Changing a nanobody against a fungal serine hydrolase domain

Our target is a serine hydrolase domain-containing protein from leotiomyceta, or possibly one domain of it.

Here is the target sequence: MDMLNPDDVDSAEREILQIAAEEGPFDGILGYSQGATLAAQVLIRYANENPFAAVDEMPFRFAVFINGATPGGLFALPDSEKPPQRVPLENIPEAALLFSVMKTTAGTTRLWPGRLSDGRGILTDGEVGMKLWNVDLDGIQIHVPTLHVRCLDDKSDYGEGLEKLCEPTLMSNYYHNNGHDFPRGNNELSTIAQLIRTTAERAL

And here is the starting nanobody, which, like the target, is numbered sequentially along the chain: QVQLQESGGGLVQPGGSLRLSCAASGDNLLIIRSGWYRQSPGKQRELVATISLSGSIYHVYSVKGRFTISRENAKNAWYLQMNSLKPEDTGVYYCHANVQGEPSSWGQGTQVTVSS

Nothing here has been measured; the structures and the effects on binding are all computed.

The first mutant makes three changes in the binder: S to R at position 54, I to T at position 57, and S to G at position 104. In CDR2, S54 hydrogen-bonds to the target's E160 and I57 grazes its K164. In CDR3, S104 bonds to the target backbone at T169. The computed result is much tighter binding. R54 reaches the target backbone at L152 and D154, despite the like charge of R150 nearby, and the backbone of T57 bonds to the target's K164. G104 gives up the T169 bond, and the binder's S56 loses one to E160. The new CDR2 bonds may outweigh these losses, but we cannot credit any single change. All three carry forward into the reference, the best design so far, on which each new mutant is built and against which it is judged.

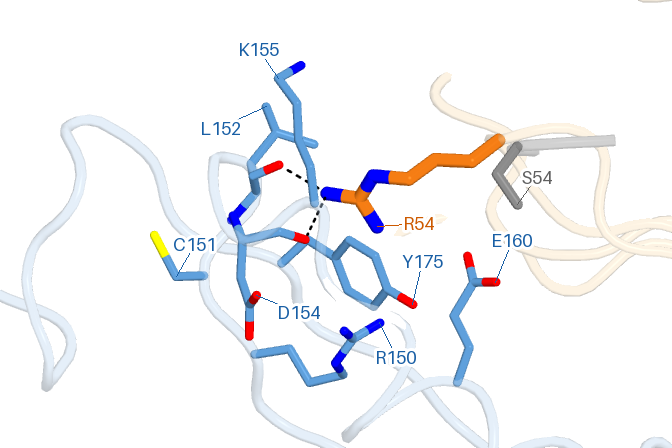
S to R at position 54 near target R150, L152, D154 and E160, with the old side chain gray, the new one orange and target residues blue. In every panel, a dashed line is a polar contact in that particular model; some don't hold up in repeat predictions, and the text doesn't count them.

Next come I to L at position 32, S to G at position 52, and E to D at position 102. I32 rests against the target's N173 and Y175, S52 hydrogen-bonds to its E160, and E102 brushes its S172 and L195. This mutant is predicted to lose a great deal of affinity. Leucine keeps the same partners and aspartate stays peripheral, but glycine has no hydroxyl to offer E160. Although some contacts appear elsewhere, the binder also loses bonds to the target backbone at D154, P168 and N173. Removing the serine is a plausible cause, though it is not isolated here. We keep the reference.

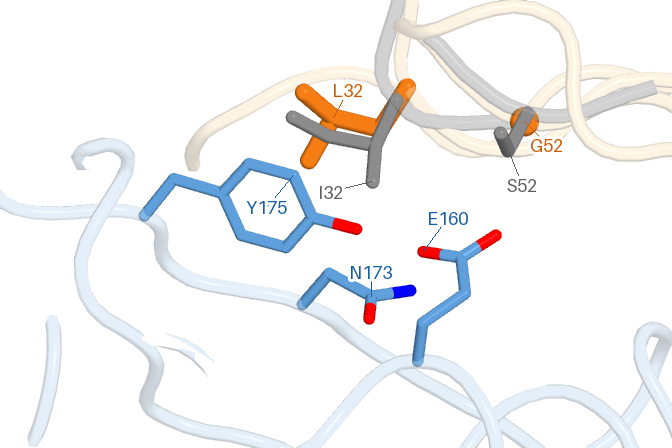
I to L at position 32 and S to G at position 52, with target E160, N173 and Y175.

Now take Q to V at position 100. This CDR3 glutamine lies against the target's Y174 and Y175 and hydrogen-bonds to the backbone of Y175. The change makes the nanobody bind far worse in the prediction, and the model cannot place it reliably on the target. Valine is short, branched and nonpolar, so it probably lacks both the reach and the bonding ability this site needs.

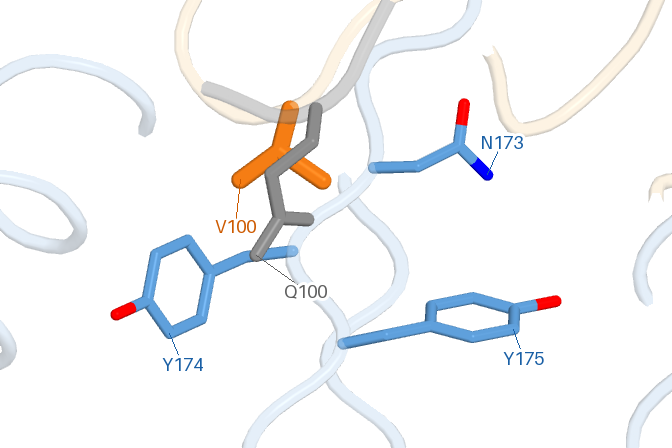
Q to V at position 100, laid onto the earlier design's pose, with target N173, Y174 and Y175.

Next door, we have G to L at position 101. The glycine forms a backbone-to-backbone hydrogen bond with N173, in a strand of the target. Here the calculation gives much weaker binding, with no dependable arrangement of the complex. A bond between backbones requires the chains to come close, and leucine may be too bulky to allow that.

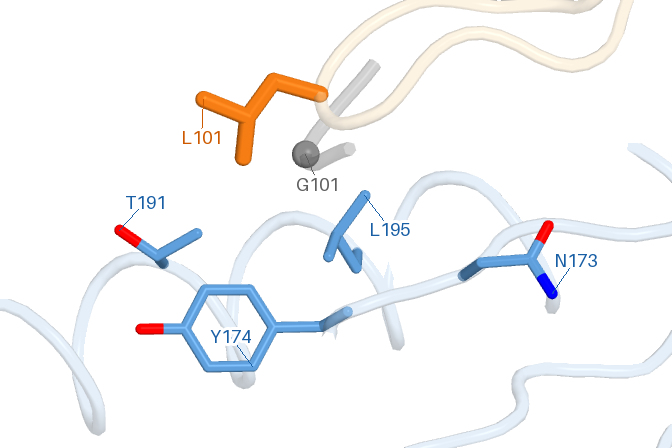
G to L at position 101, with target N173, Y174, T191 and L195.

At the same site, consider G to A at position 101, again starting from the glycine bonded to the target's N173. This mutant is expected to gain affinity. Alanine preserves the backbone bond and adds contact with the target's Y174. Taken with the leucine result, this suggests a small space that a methyl group fills and a larger side chain overcrowds. A101 joins the reference.

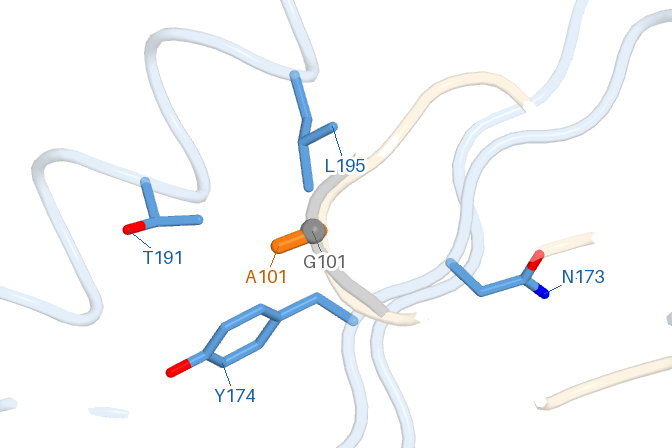
G to A at position 101, with target N173, Y174, T191 and L195.

The next mutant combines S to K at position 52, R to K at position 54, and Q to Y at position 100. On the target, S52 bonds to E160, R54 to the backbone of L152 and D154, and Q100 to the backbone of Y175. Together, the changes make predicted binding far worse. The nanobody is modelled in a different pose, with the lysines near the target's D7 and the tyrosine against its E13, R45, G73 and L74. Replacing several hydrogen-bonding residues at once probably undermines the original site, and the new contacts do not appear to compensate. The reference stands.

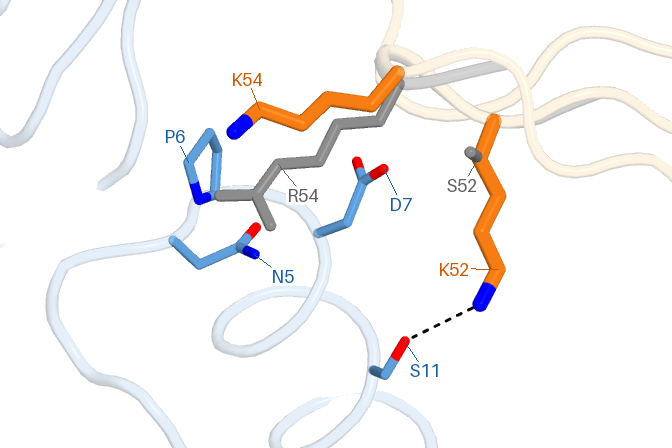
R to K at position 54 and S to K at position 52, with the old binder laid onto the new pose beside target P6, D7 and S11.

Turn to CDR1 and R to W at position 33. The arginine forms a salt bridge with E163, on a target helix. The computed binding is tighter. Tryptophan hydrogen-bonds to that same glutamate and lays its ring against the target's E163, K164 and M171, although the binder's N98 loses its bond to the M171 backbone. The likely advantage is that an indole keeps a polar link while covering a broad, partly nonpolar patch, which can be worth more than a salt bridge. We carry W33 forward.

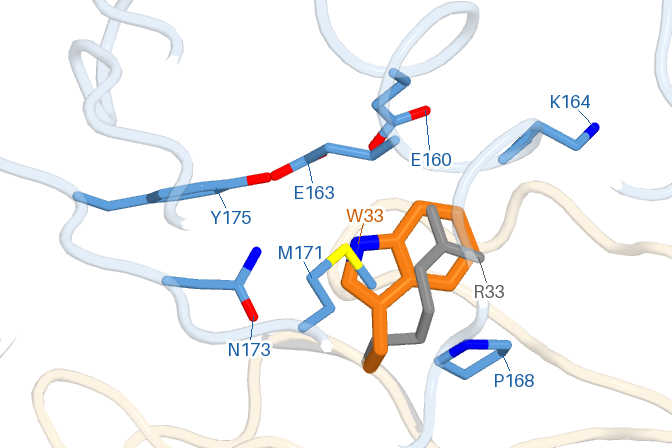
R to W at position 33, with target E163, K164, P168 and M171.

Now we have S to D at position 52, Y to L at position 58, and P to E at position 103. S52 bonds to the target's E160, Y58 covers its V135 and D136, and P103 skims its S172, T198 and R202. We expect this mutant to lose affinity by a wide margin. D52 puts a negative charge beside E160, L58 retains only V135, and E103 settles against T198. The binder's T57 also loses its bond to the target's K164, and Q100 no longer leans on the target's Y175. Charge repulsion is a natural suspect, but the smaller residue at 58 could contribute too. None of these changes is kept.

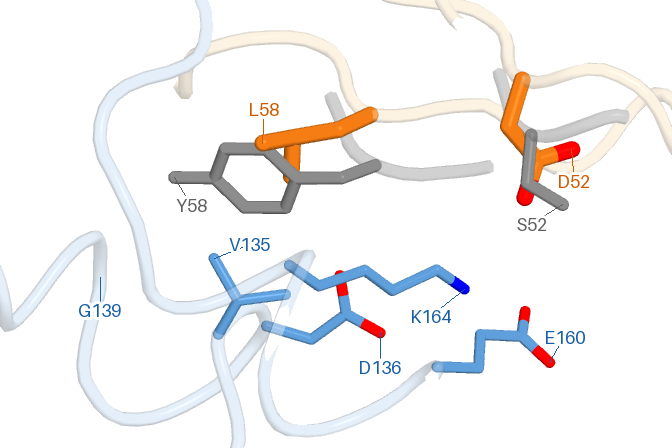
Y to L at position 58 and S to D at position 52, with target V135, D136 and E160.

What about P to M at position 103 on its own? The proline has only glancing contact with the target's S172, T198 and R202. In the model, the change leaves binding about the same. Methionine does lie against T198 and R202, but perhaps this contact is too exposed to repay the cost of ordering a flexible side chain. Proline stays.

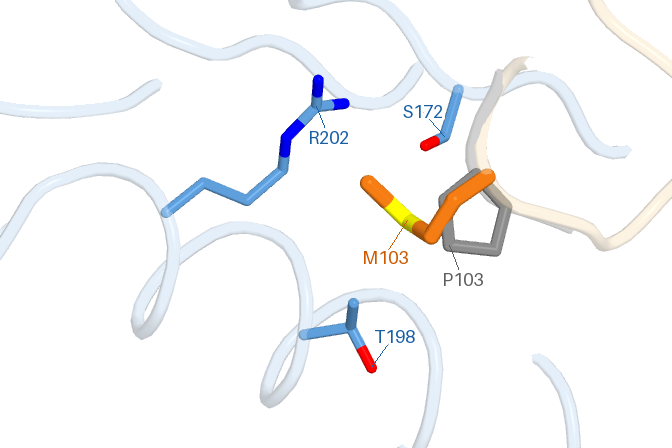
P to M at position 103, with target S172, T198 and R202.

Beside it, E to R at position 102 reverses the charge of a residue that only brushes the target's S172 and L195. Computed binding is essentially unaltered. Arginine makes the same faint contacts, which suggests that neither charge finds a useful partner here. The reference keeps its glutamate.

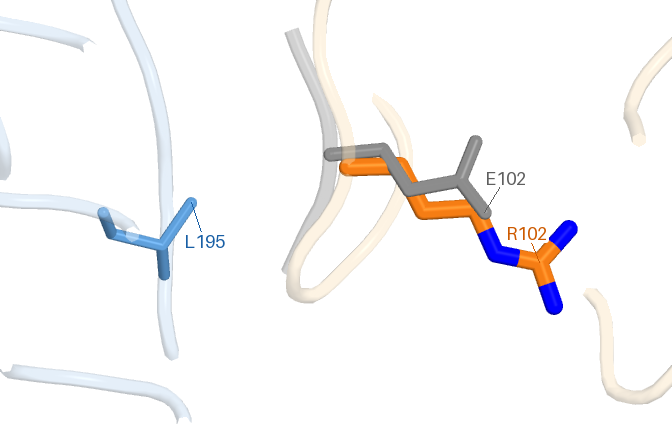
E to R at position 102, with target L195.

Back in CDR2, consider R to Y at position 54. In the current reference, the arginine bonds to the target backbone at L152 and D154 and forms a salt bridge with D157, while sitting near the target's positive R150. This mutant is predicted to keep roughly the reference's affinity. Tyrosine retains the L152 bond and rests on the target's K155. That contact, along with relief from repulsion, may offset the polar links it gives up. We stay with arginine.

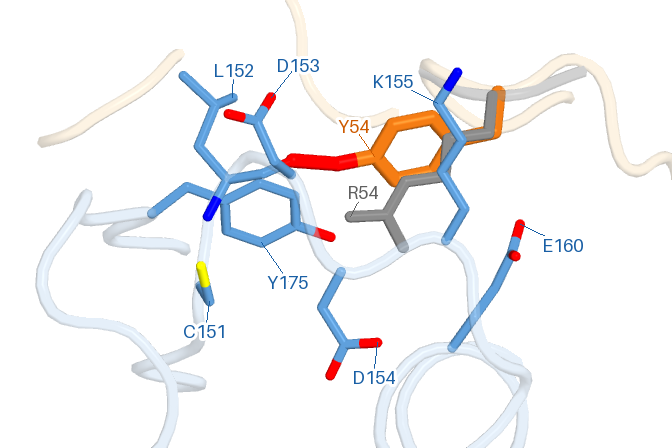
R to Y at position 54, with target L152, D154 and K155.

Next, Q to G at position 100 removes the side chain that lies along the target's Y174 and Y175 and bonds to the Y175 backbone. This makes the nanobody bind far worse in the model, leaving no trustworthy pose to inspect. Glycine has no side chain to clash, so crowding alone is unlikely to explain both this and the valine result. The simpler inference is that glutamine's own contacts matter.

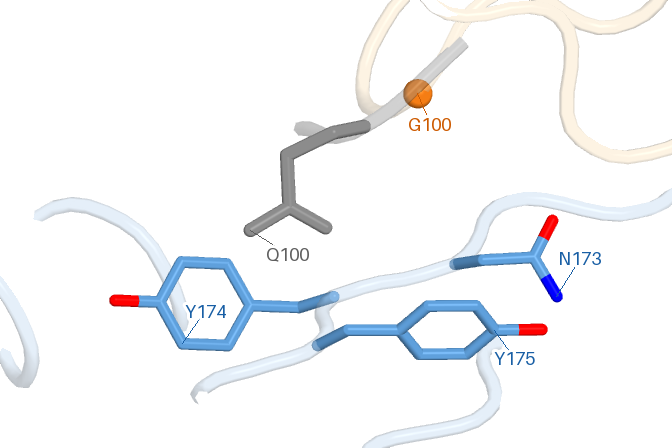
Q to G at position 100, with target N173, Y174 and Y175.

One residue earlier comes V to R at position 99, where the valine scarcely reaches the target's N173. The calculation shows about the same binding. Arginine is just as marginal, so the side chain probably points away from the target, where added size and charge matter little. Valine remains.

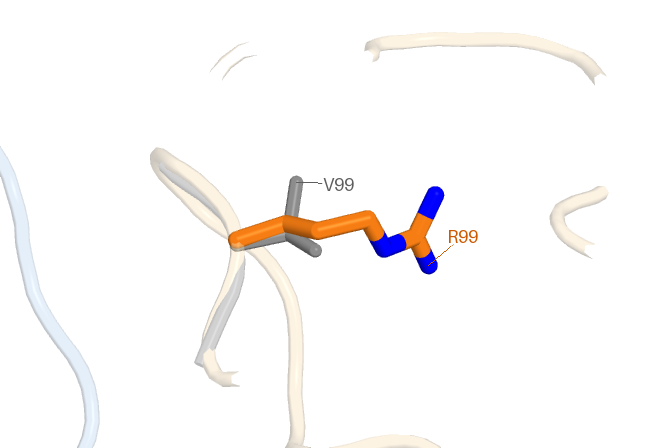
V to R at position 99, with no target residue close enough to be drawn.

Now take S to M at position 52, replacing the serine bonded to the target's E160 and changing nothing else. This mutant is predicted to lose affinity. Methionine spreads across the target's E160, E163 and K164, but the hydrogen bond is gone. The binder's W33 also loses its bond to E163 while picking up contact with the target's P168. A small hydroxyl seems to suit this acidic spot, whereas a long nonpolar chain may disturb its neighbor. Serine stays in the reference.

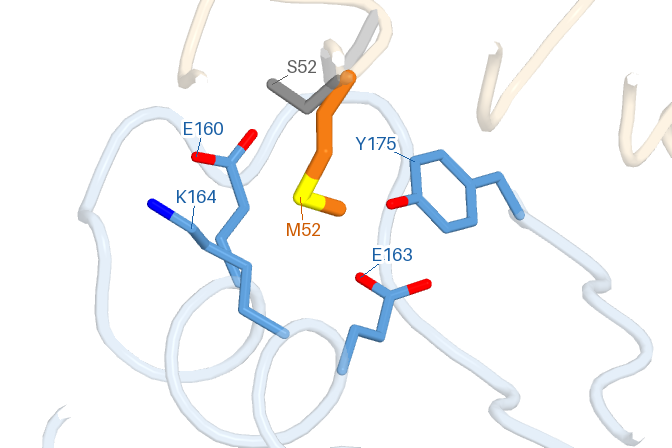
S to M at position 52, with target E160, E163 and K164.

Another combination brings I to V at position 32, V to I at position 99, and A to G at position 101. On the target strand, I32 contacts N173 and Y175, V99 grazes N173, and A101 bonds to N173 while touching Y174. These changes make modelled binding worse. V32 keeps its partners, I99 has no consistent target contact, and G101 holds the backbone bond but loses Y174. Since alanine alone outperforms glycine in our earlier comparison, the missing methyl is the likeliest cause. We retain the reference.

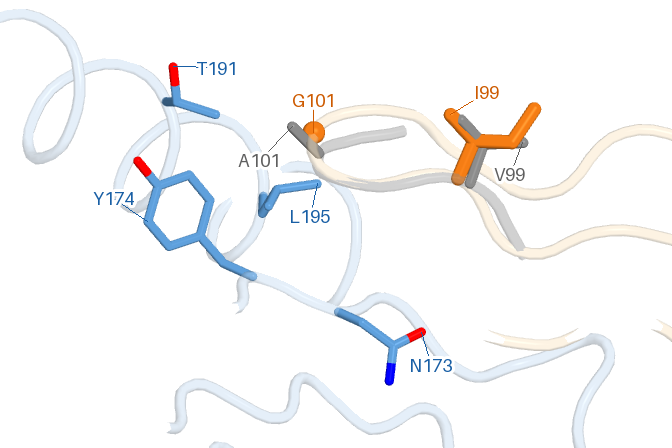
A to G at position 101 and V to I at position 99, with target N173, Y174, T191 and L195.

Then there is P to L at position 103, again replacing the proline that skims the target's S172, T198 and R202. Computed binding hardly moves. Like methionine, leucine makes closer contact with T198 and R202 without an evident benefit, suggesting that extra nonpolar bulk adds little here. Proline is kept.

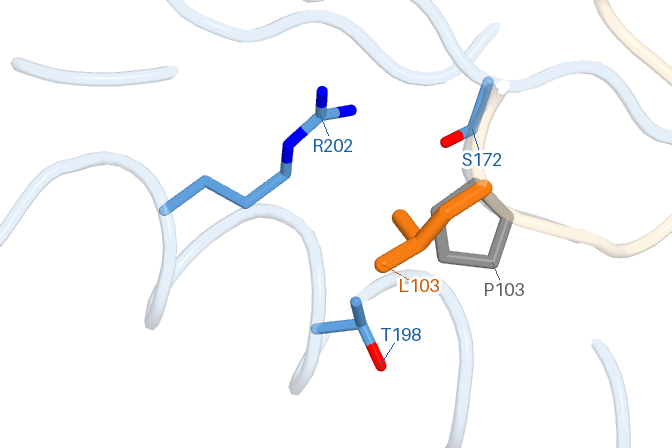
P to L at position 103, with target S172, T198 and R202.

Our best design is therefore the reference established by R to W at position 33. It also carries S to R at position 54, I to T at position 57, G to A at position 101, and S to G at position 104. It is predicted to bind far better than the starting nanobody, and its interface is modelled with confidence.

Here is its sequence: QVQLQESGGGLVQPGGSLRLSCAASGDNLLIIWSGWYRQSPGKQRELVATISLRGSTYHVYSVKGRFTISRENAKNAWYLQMNSLKPEDTGVYYCHANVQAEPGSWGQGTQVTVSS

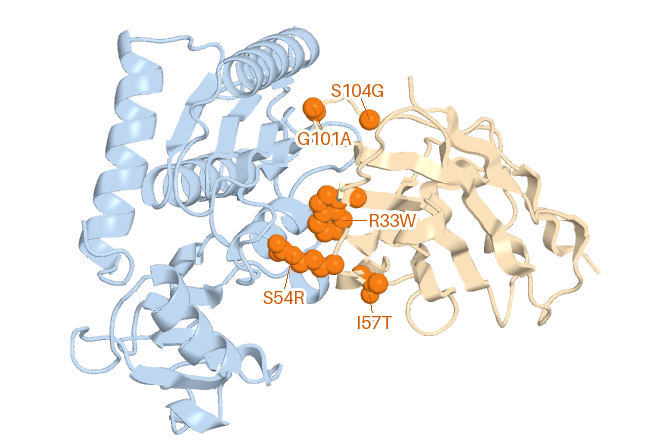
The whole final complex, with the target pale blue, the binder pale orange and side chains that differ from the start as orange spheres.

So what does this target want from a binder? Along its strand from N173 to Y175, the predictions favor a close fit to CDR3, with glutamine at binder position 100 to reach the backbone and alanine at 101 to touch Y174, supported by the binder's I32. At the target helix bearing E160, E163 and K164, they favor a small hydrogen-bonding serine at 52 and a broad tryptophan at 33, with the backbone of T57 adding a bond. Binder position 54 accepts arginine or tyrosine, both long enough to bond to the target backbone at L152. Around these, the binder's Y58 covers the target's V135 and D136, while its Y37, T50, H96, N98 and W106 meet the target's P168 and T169, though none of these is tested alone.

The predictions argue against valine or glycine at 100, a side chain as bulky as leucine at 101, and giving up the serine at 52. Single changes at binder positions 99, 102 and 103 make little difference to predicted binding, even when they add contact. What they favor is added contact that also preserves the nearby polar links to the target.